# Nanobody side chains against a RelE/ParE toxin

The target is a bacterial RelE/ParE family toxin from a type II toxin-antitoxin system.

Target sequence: MHFKDSKAQLFWLSLGSKQGLYPGIARILMRKLRMLDAARQLYDLREPPGNKFKALHGDRRGQFSIRVNAQYRICFNWSEEGARNIEVLDYHH

Starting nanobody, numbered sequentially along the chain: EVQLVESGGGVVQPGGSLRLSCVASRIFSSNRIIAWYRQTPGNQRDWLATIATSGNAAYADSVKGRFTVSRDNAKNTVYLQMNSLRPEDTALYYCRDVNPDYWGQGTLVTVSS

The predicted pose of the binder on its target:
Amino acid sequence: MHFKDSKAQLFWLSLGSKQGLYPGIARILMRKLRMLDAARQLYDLREPPGNKFKALHGDRRGQFSIRVNAQYRICFNWSEEGARNIEVLDYHH
Amino acid sequence: EVQLVESGGGVVQPGGSLRLSCVASRIFSSNRIIAWYRQTPGNQRDWLATIATSGNAAYADSVKGRFTVSRDNAKNTVYLQMNSLRPEDTALYYCRDVNPDYWGQGTLVTVSS
Repeated sequence: MHFKDSKAQLFWLSLGSKQGLYPGIARILMRKLRMLDAARQLYDLREPPGNKFKALHGDRRGQFSIRVNAQYRICFNWSEEGARNIEVLDYHH
Repeated sequence: EVQLVESGGGVVQPGGSLRLSCVASRIFSSNRIIAWYRQTPGNQRDWLATIATSGNAAYADSVKGRFTVSRDNAKNTVYLQMNSLRPEDTALYYCRDVNPDYWGQGTLVTVSS
């Protein structure tokens, strides 16, 4: 996986052990990142339905997202090598 | 299925160095990451270092500057170079292939005077 978000990269490479980077969501975020890493095709990410998989519009056209919780989503591009330009975004507002 | 075999453990004096190897039975994919952990009796396994196929690496604060992780994709091997070893580094050392989640059986490192 390729990260645009350096904080997310550090959290991923620490395998979620740096929980202070994402207080309160570290376990869930790590699980979603593992799903993203394991996906063989883009549309594998439609399952489970709780991912709320969607294509993005506007400034993020060509990107996709999956839900972490009510506040956070993971945004990414998809390539032959899997997910790229991964960011963990606070989607509160 | 991937089988992981650690090697290179042994007895070393404080201040010494060891290089651990983790050999995989299959070629590491571009999406695979390999991590090193250690475990002392009665405790959970502690994360030490991770290396991605790209060569990007991260380290636990306790080993940063002393340990270096590297990989040789042609040999399906990941290395942990351990320098300036201390008695508290005495542990069973594991490599882990994170996705799918496989563990090696471990190699023992003993640092004692």

All structures and binding changes here are computed predictions, not measurements.

## The CDR2 loop

Problem: The binder's Thr50 rests against target Leu13 and hydrogen-bonds to its backbone, while Ala57 grazes that leucine. Does phenylalanine in place of Thr50, with valine in place of Ala57, weaken the predicted interaction?

Solution: Yes, severely, so the starting design remains the running best. No reliable pose emerges. Phenylalanine is bulky and lacks threonine's hydroxyl, a plausible cause, though this step cannot separate the swaps.

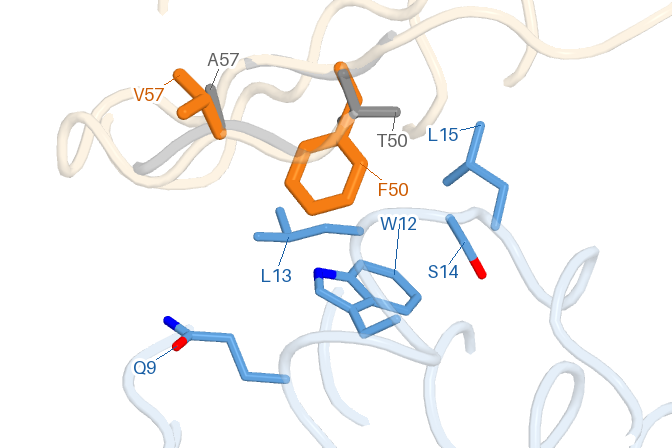
Phenylalanine 50 and valine 57 are overlaid on the earlier pose near target Leu13, with old side chains gray, new ones orange and target residues blue. These views use one predicted model apiece and draw its polar contacts as dashes; the text counts only contacts that most of the models share.

Problem: The binder's Asn56 and Ala57 both brush target Leu13, and Asn56 also skims target Gln9. Is it true that alanine in place of Asn56 and glutamine in place of Ala57 would leave predicted binding unaffected?

Solution: No, predicted binding rises, and both swaps enter the running best. The same faint contacts persist, so they do not explain the gain.

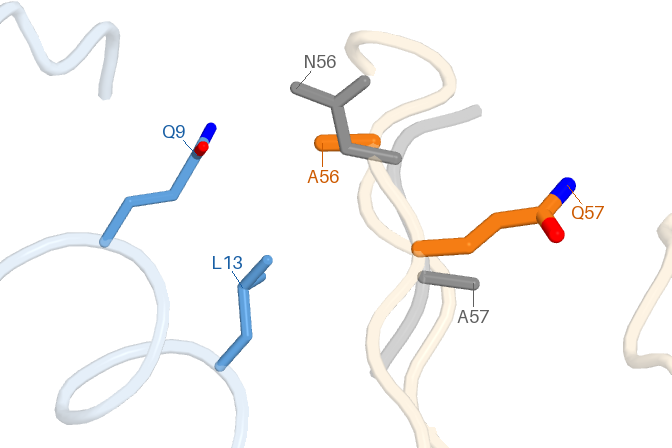
Alanine 56 and glutamine 57 appear with target Gln9 and Leu13.

## CDR3 and the neighboring loops

Problem: The binder's Ile33 touches target Trp12, Val98 touches target Leu15, and Arg96 lies near target Arg34. True or false: methionine in place of Ile33 in CDR1, with tyrosine in place of Arg96 and phenylalanine in place of Val98 in CDR3, would boost predicted affinity.

Solution: True, predicted affinity goes up, and all three carry forward. Met33 meets target Trp12, Leu13 and Leu15; Tyr96 meets target Leu15; and Phe98 spans target Trp12, Leu15, Met30 and Arg34. Broader hydrophobic packing and relief of charge repulsion probably outweigh a lost hydrogen bond between binder Asn99 and target Asp37.

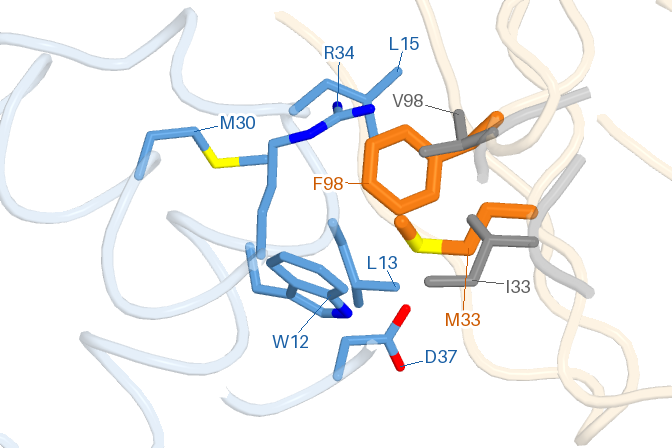
Phenylalanine 98 and methionine 33 appear with target Trp12, Leu13, Leu15, Met30 and Arg34.

Problem: The binder's Thr50, Ala56 and Ala58 all lie against target Leu13. Is a variant with glutamine in place of Thr50, asparagine in place of Ala56 and lysine in place of Ala58 predicted to bind more poorly than the running best?

Solution: Yes, it is modelled as a far poorer binder and dropped. Its placement is uncertain. Asn56 is tolerated in the starting design, so crowding by the longer side chains at 50 and 58 seems the likelier cause.

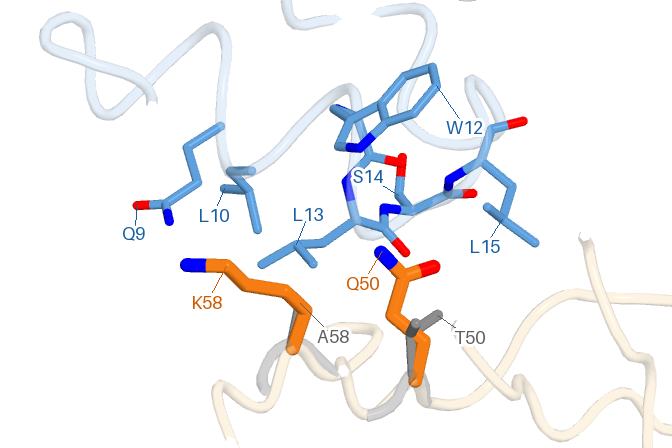
Glutamine 50 and lysine 58 are overlaid on the earlier pose near target Leu10 and Leu13.

Problem: The binder's Ala52 grazes target Leu13, and Phe98 covers target Trp12, Leu15, Met30 and Arg34. Does proline in place of Ala52, with lysine in place of Phe98, weaken the modelled interaction?

Solution: Yes, greatly, and the running best stands. No dependable pose is found. Lysine may be repelled by target Arg34, and proline may distort CDR2.

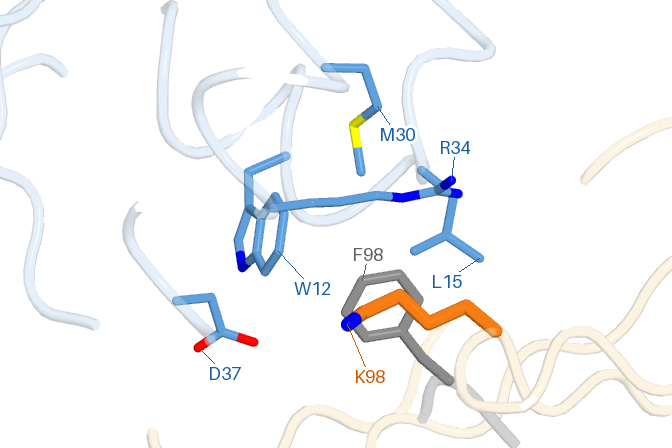
Lysine 98 is drawn with target Trp12, Leu15, Met30 and Arg34.

Problem: The binder's Thr50 hydrogen-bonds to target Leu13, and Tyr96 leans on target Leu15. Is it true that leucine in place of Thr50 and arginine in place of Tyr96 would leave predicted binding unaffected?

Solution: No, predicted binding drops sharply, and neither swap is kept. The pose is unresolved. Arginine may restore repulsion with target Arg34, but earlier designs dock despite it, which suggests that losing threonine's hydrogen bond matters.

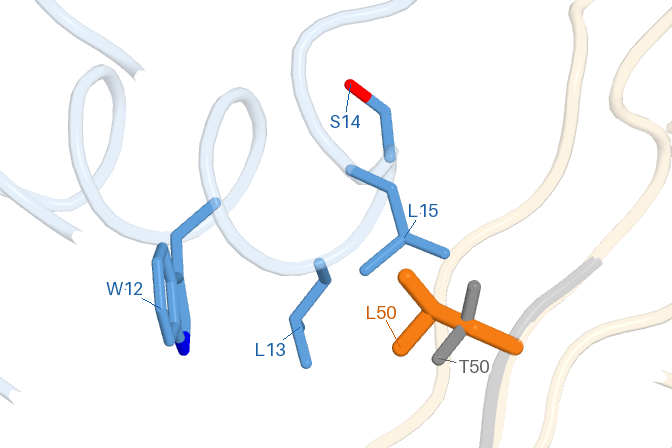
Leucine 50 is overlaid on the earlier pose near target Trp12 through Leu15.

Problem: The binder's Phe98 covers the patch around target Met30, while Asn99 just reaches target Asp37. True or false: asparagine in place of Phe98 and lysine in place of Asn99 would boost predicted affinity.

Solution: False; predicted affinity stays about level, and the running best is unchanged. Asn98 retains only target Leu15, but Lys99 forms a salt bridge with target Asp37. The new charge pair may offset the lost packing.

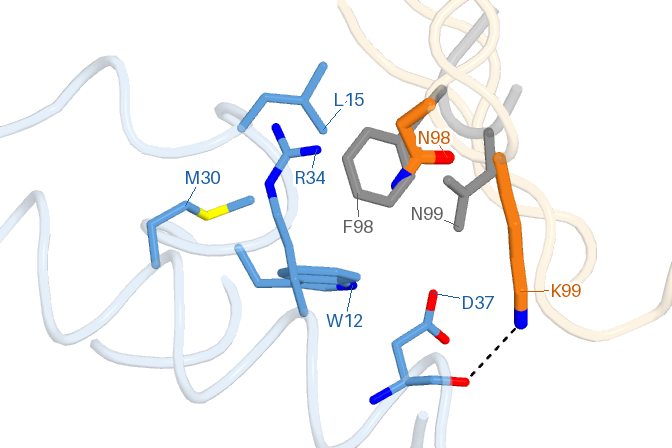
Asparagine 98 and lysine 99 appear with target Leu15, Met30 and Asp37.

Problem: The binder's Met33 and Phe98 share target Trp12 and Leu15, and Ala56 contacts target Leu13. With alanine in place of Met33, methionine in place of Ala56 and lysine in place of Phe98, is predicted binding poorer than for the running best?

Solution: Yes, far poorer, and the swaps are discarded. The binder cannot be placed reliably. Removing both hydrophobic partners of target Trp12 is a likely cause, although Met56 could contribute.

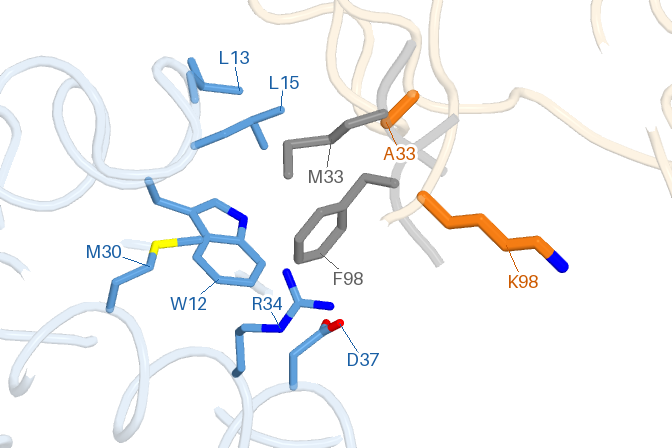
Lysine 98 and alanine 33 are overlaid on the earlier pose near target Trp12, Leu15 and Arg34.

## The edges of CDR1 and CDR3

Problem: The binder's Arg32 and Pro100 make no consistent contact with the target. Does serine in place of Arg32, with arginine in place of Pro100, weaken the predicted interaction?

Solution: No, the predicted interaction tightens, and both swaps join the running best. Neither new residue holds onto the target, so contacts leave this step unexplained.

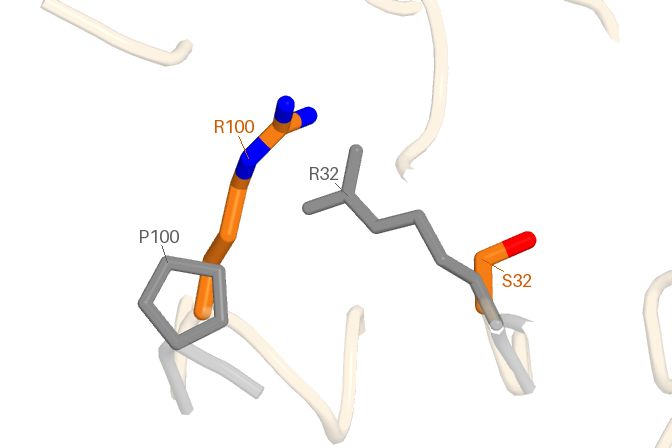
Serine 32 and arginine 100 are shown, with no target residue near enough to draw.

## The loops facing target Trp12, Leu13 and Leu15

Problem: The binder's Gln57 skims target Leu13, Ala58 presses against it, and Phe98 covers the patch around target Met30. Is it true that isoleucine in place of Gln57, tyrosine in place of Ala58 and valine in place of Phe98 would leave predicted binding unaffected?

Solution: No, predicted binding falls steeply, and the running best stands. The binder shifts: Tyr58 meets target Leu10, Val98 meets target Leu13, and Ile57 has no lasting partner. Binder Met33 trades target Trp12 and Leu15 for Gln9, and binder Tyr37 replaces Thr50 in bonding to the target's Leu13 backbone. Since Val98 fits the original pose, bulky Tyr58 may drive the shift.

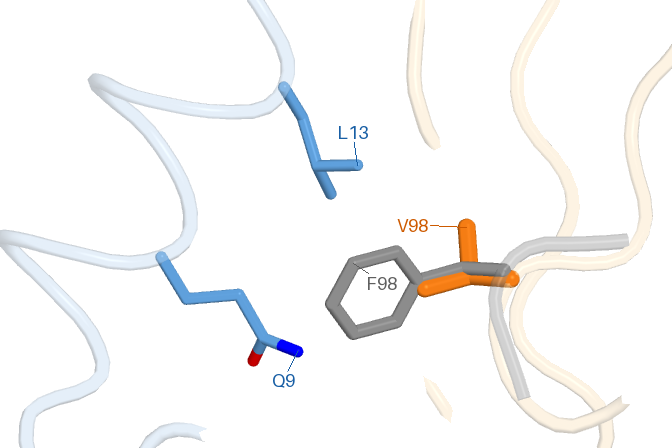
Valine 98 appears with target Gln9 and Leu13, with the old binder overlaid on the new pose.

Problem: The binder's Phe98 touches target Trp12, Leu15, Met30 and Arg34, and Asn99 brushes target Asp37. True or false: histidine in place of Phe98 and leucine in place of Asn99 would boost predicted affinity.

Solution: False; predicted affinity goes down, and neither swap stays. His98 keeps only target Leu15, and Leu99 finds no stable contact. Packing apparently shrinks with no salt bridge to compensate.

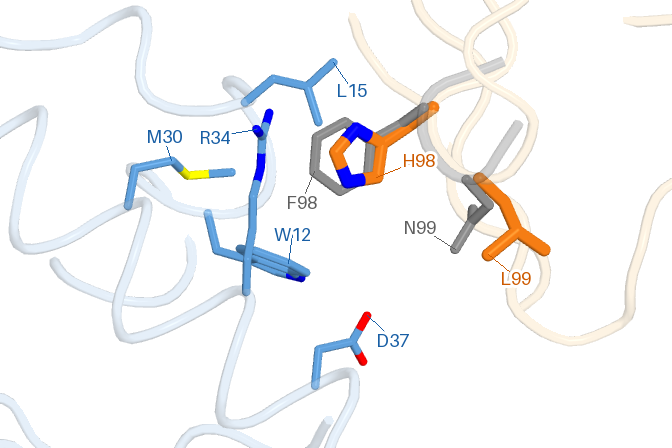
Histidine 98 and leucine 99 appear with target Trp12, Leu15 and Asp37.

Problem: Starting from those same contacts, the binder receives proline in place of Phe98 and valine in place of Asn99. Is it predicted to be a poorer binder than the running best?

Solution: Yes, it is poorer in the prediction and is set aside. Pro98 reaches only target Leu15, and Val99 engages nothing consistently. Proline probably covers too little surface and may constrain CDR3.

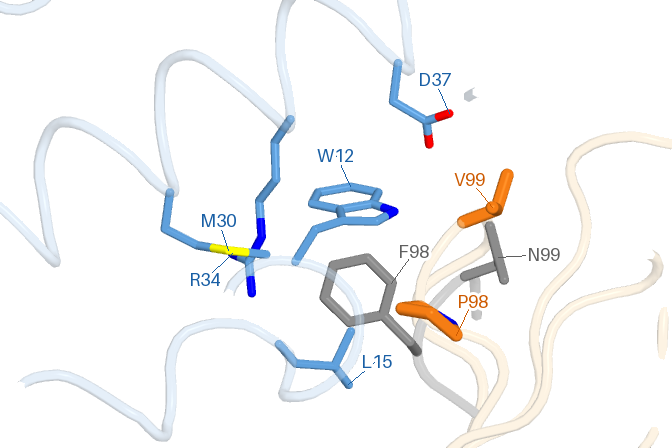
Proline 98 and valine 99 appear with target Leu15, Met30 and Asp37.

Problem: The binder's Met33 contacts target Trp12, Leu13 and Leu15, Ala35 grazes target Leu15, and Phe98 covers the patch around target Met30. Do tryptophan in place of Met33, glycine in place of Ala35 and tyrosine in place of Phe98 weaken the predicted interaction?

Solution: Yes, they weaken it, and the running best holds. In a different pose, Trp33 takes over target Trp12, Leu15, Met30 and Arg34, Tyr98 sits against target Arg27 and Met30, and Gly35 loses touch. The two large rings may compete for one patch.

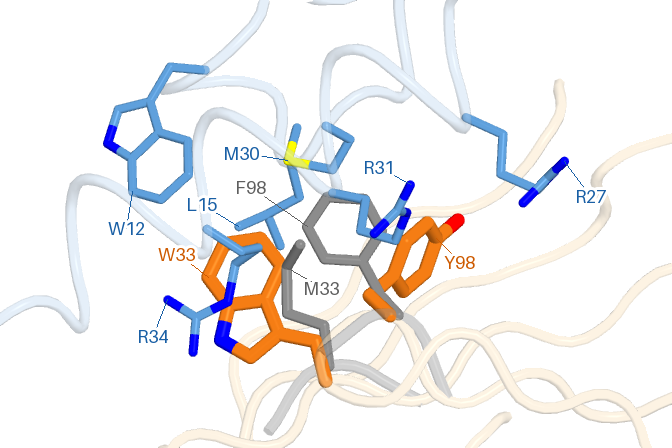
Tryptophan 33 and tyrosine 98 appear with target Trp12, Arg27 and Met30, with the old binder overlaid on the new pose.

Problem: The binder's Thr50 hydrogen-bonds to target Leu13, and Phe98 reaches from target Trp12 to Arg34. Is it true that alanine in place of Thr50 and aspartate in place of Phe98 would leave predicted binding unaffected?

Solution: No, predicted binding drops heavily, and both swaps are rejected. No trustworthy pose remains. Losing the hydroxyl and pressing a charge against a largely hydrophobic patch could each be responsible.

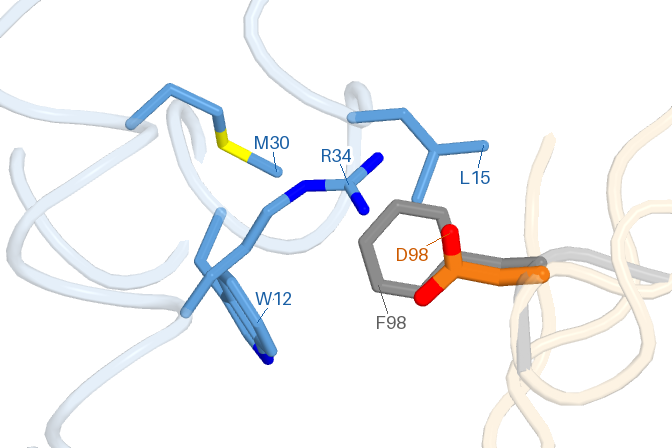
Aspartate 98 is overlaid on the earlier pose near target Trp12, Leu15, Met30 and Arg34.

Problem: The binder's Gln57 lightly touches target Leu13, and Ala58 sits against it. True or false: serine in place of Gln57 and lysine in place of Ala58 would boost predicted affinity.

Solution: False; predicted affinity plunges, and the running best stays. The docking is uncertain. Position 57 tolerates a small residue in the starting design, so a long, charged lysine beside target Leu13 is the likelier cause.

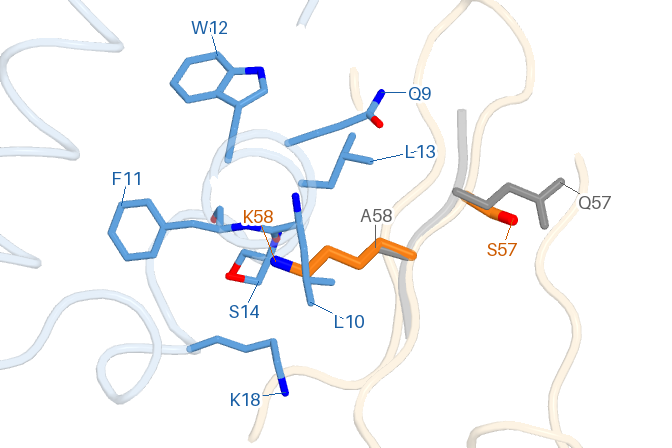
Lysine 58 and serine 57 are overlaid on the earlier pose near target Leu10, Leu13 and Lys18.

Problem: The binder's Asn31 skims target Asp37, while Ala35 grazes target Leu15 and Tyr96 rests on it. With glutamine in place of Asn31, tyrosine in place of Ala35 and glutamate in place of Tyr96, is predicted binding poorer than for the running best?

Solution: Yes, much poorer, and none is kept. No clear pose results. Tyr35 may crowd target Leu15, while Glu96 offers that leucine a charge instead of a ring.

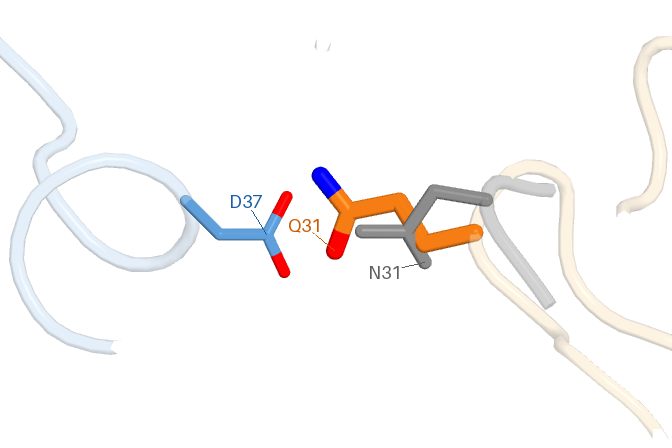
Glutamine 31 is overlaid on the earlier pose near target Asp37.

## The whole interface

The overall best design carries Ser32, Met33, Ala56, Gln57, Tyr96, Phe98 and Arg100. It is predicted to bind far better than the start, with moderate confidence in its interface.

Final sequence: EVQLVESGGGVVQPGGSLRLSCVASRIFSSNSMIAWYRQTPGNQRDWLATIATSGAQAYADSVKGRFTVSRDNAKNTVYLQMNSLRPEDTALYYCYDFNRDYWGQGTLVTVSS

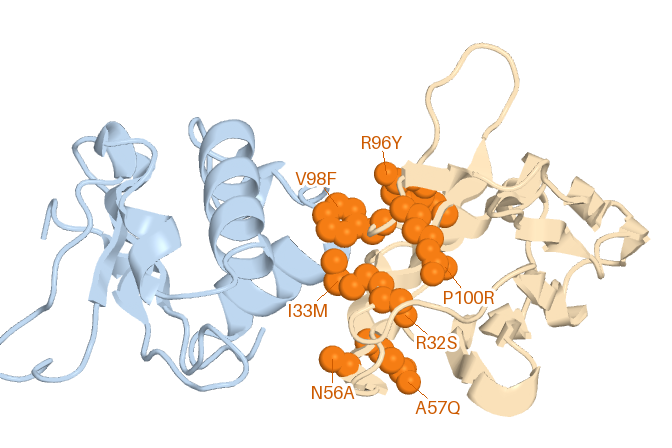
The final complex shows the target in pale blue, the binder in pale orange and the changed side chains as orange spheres.

The predictions favor hydrophobic cover for target Trp12, Leu13 and Leu15: a flexible methionine at binder position 33 and aromatic rings at 96 and 98, with Phe98 extending to target Met30 and Arg34. Asn98 paired with Lys99, which bridges to target Asp37, does about as well.

In CDR2, they favor Thr50 for its hydrogen bond to the target backbone, and small alanines at 56 and 58 against target Leu13. The framework, untested here, adds Tyr37 on target Leu15, Trp47 on target Ser14 and Lys18, and a salt bridge from Asp61 to that lysine.

Because every step combines swaps, individual effects remain inferences. With that caution, the predictions argue against replacing the binder's Thr50, enlarging Ala58, putting a charge at 96 or 98, or giving up Phe98's packing without a compensating contact.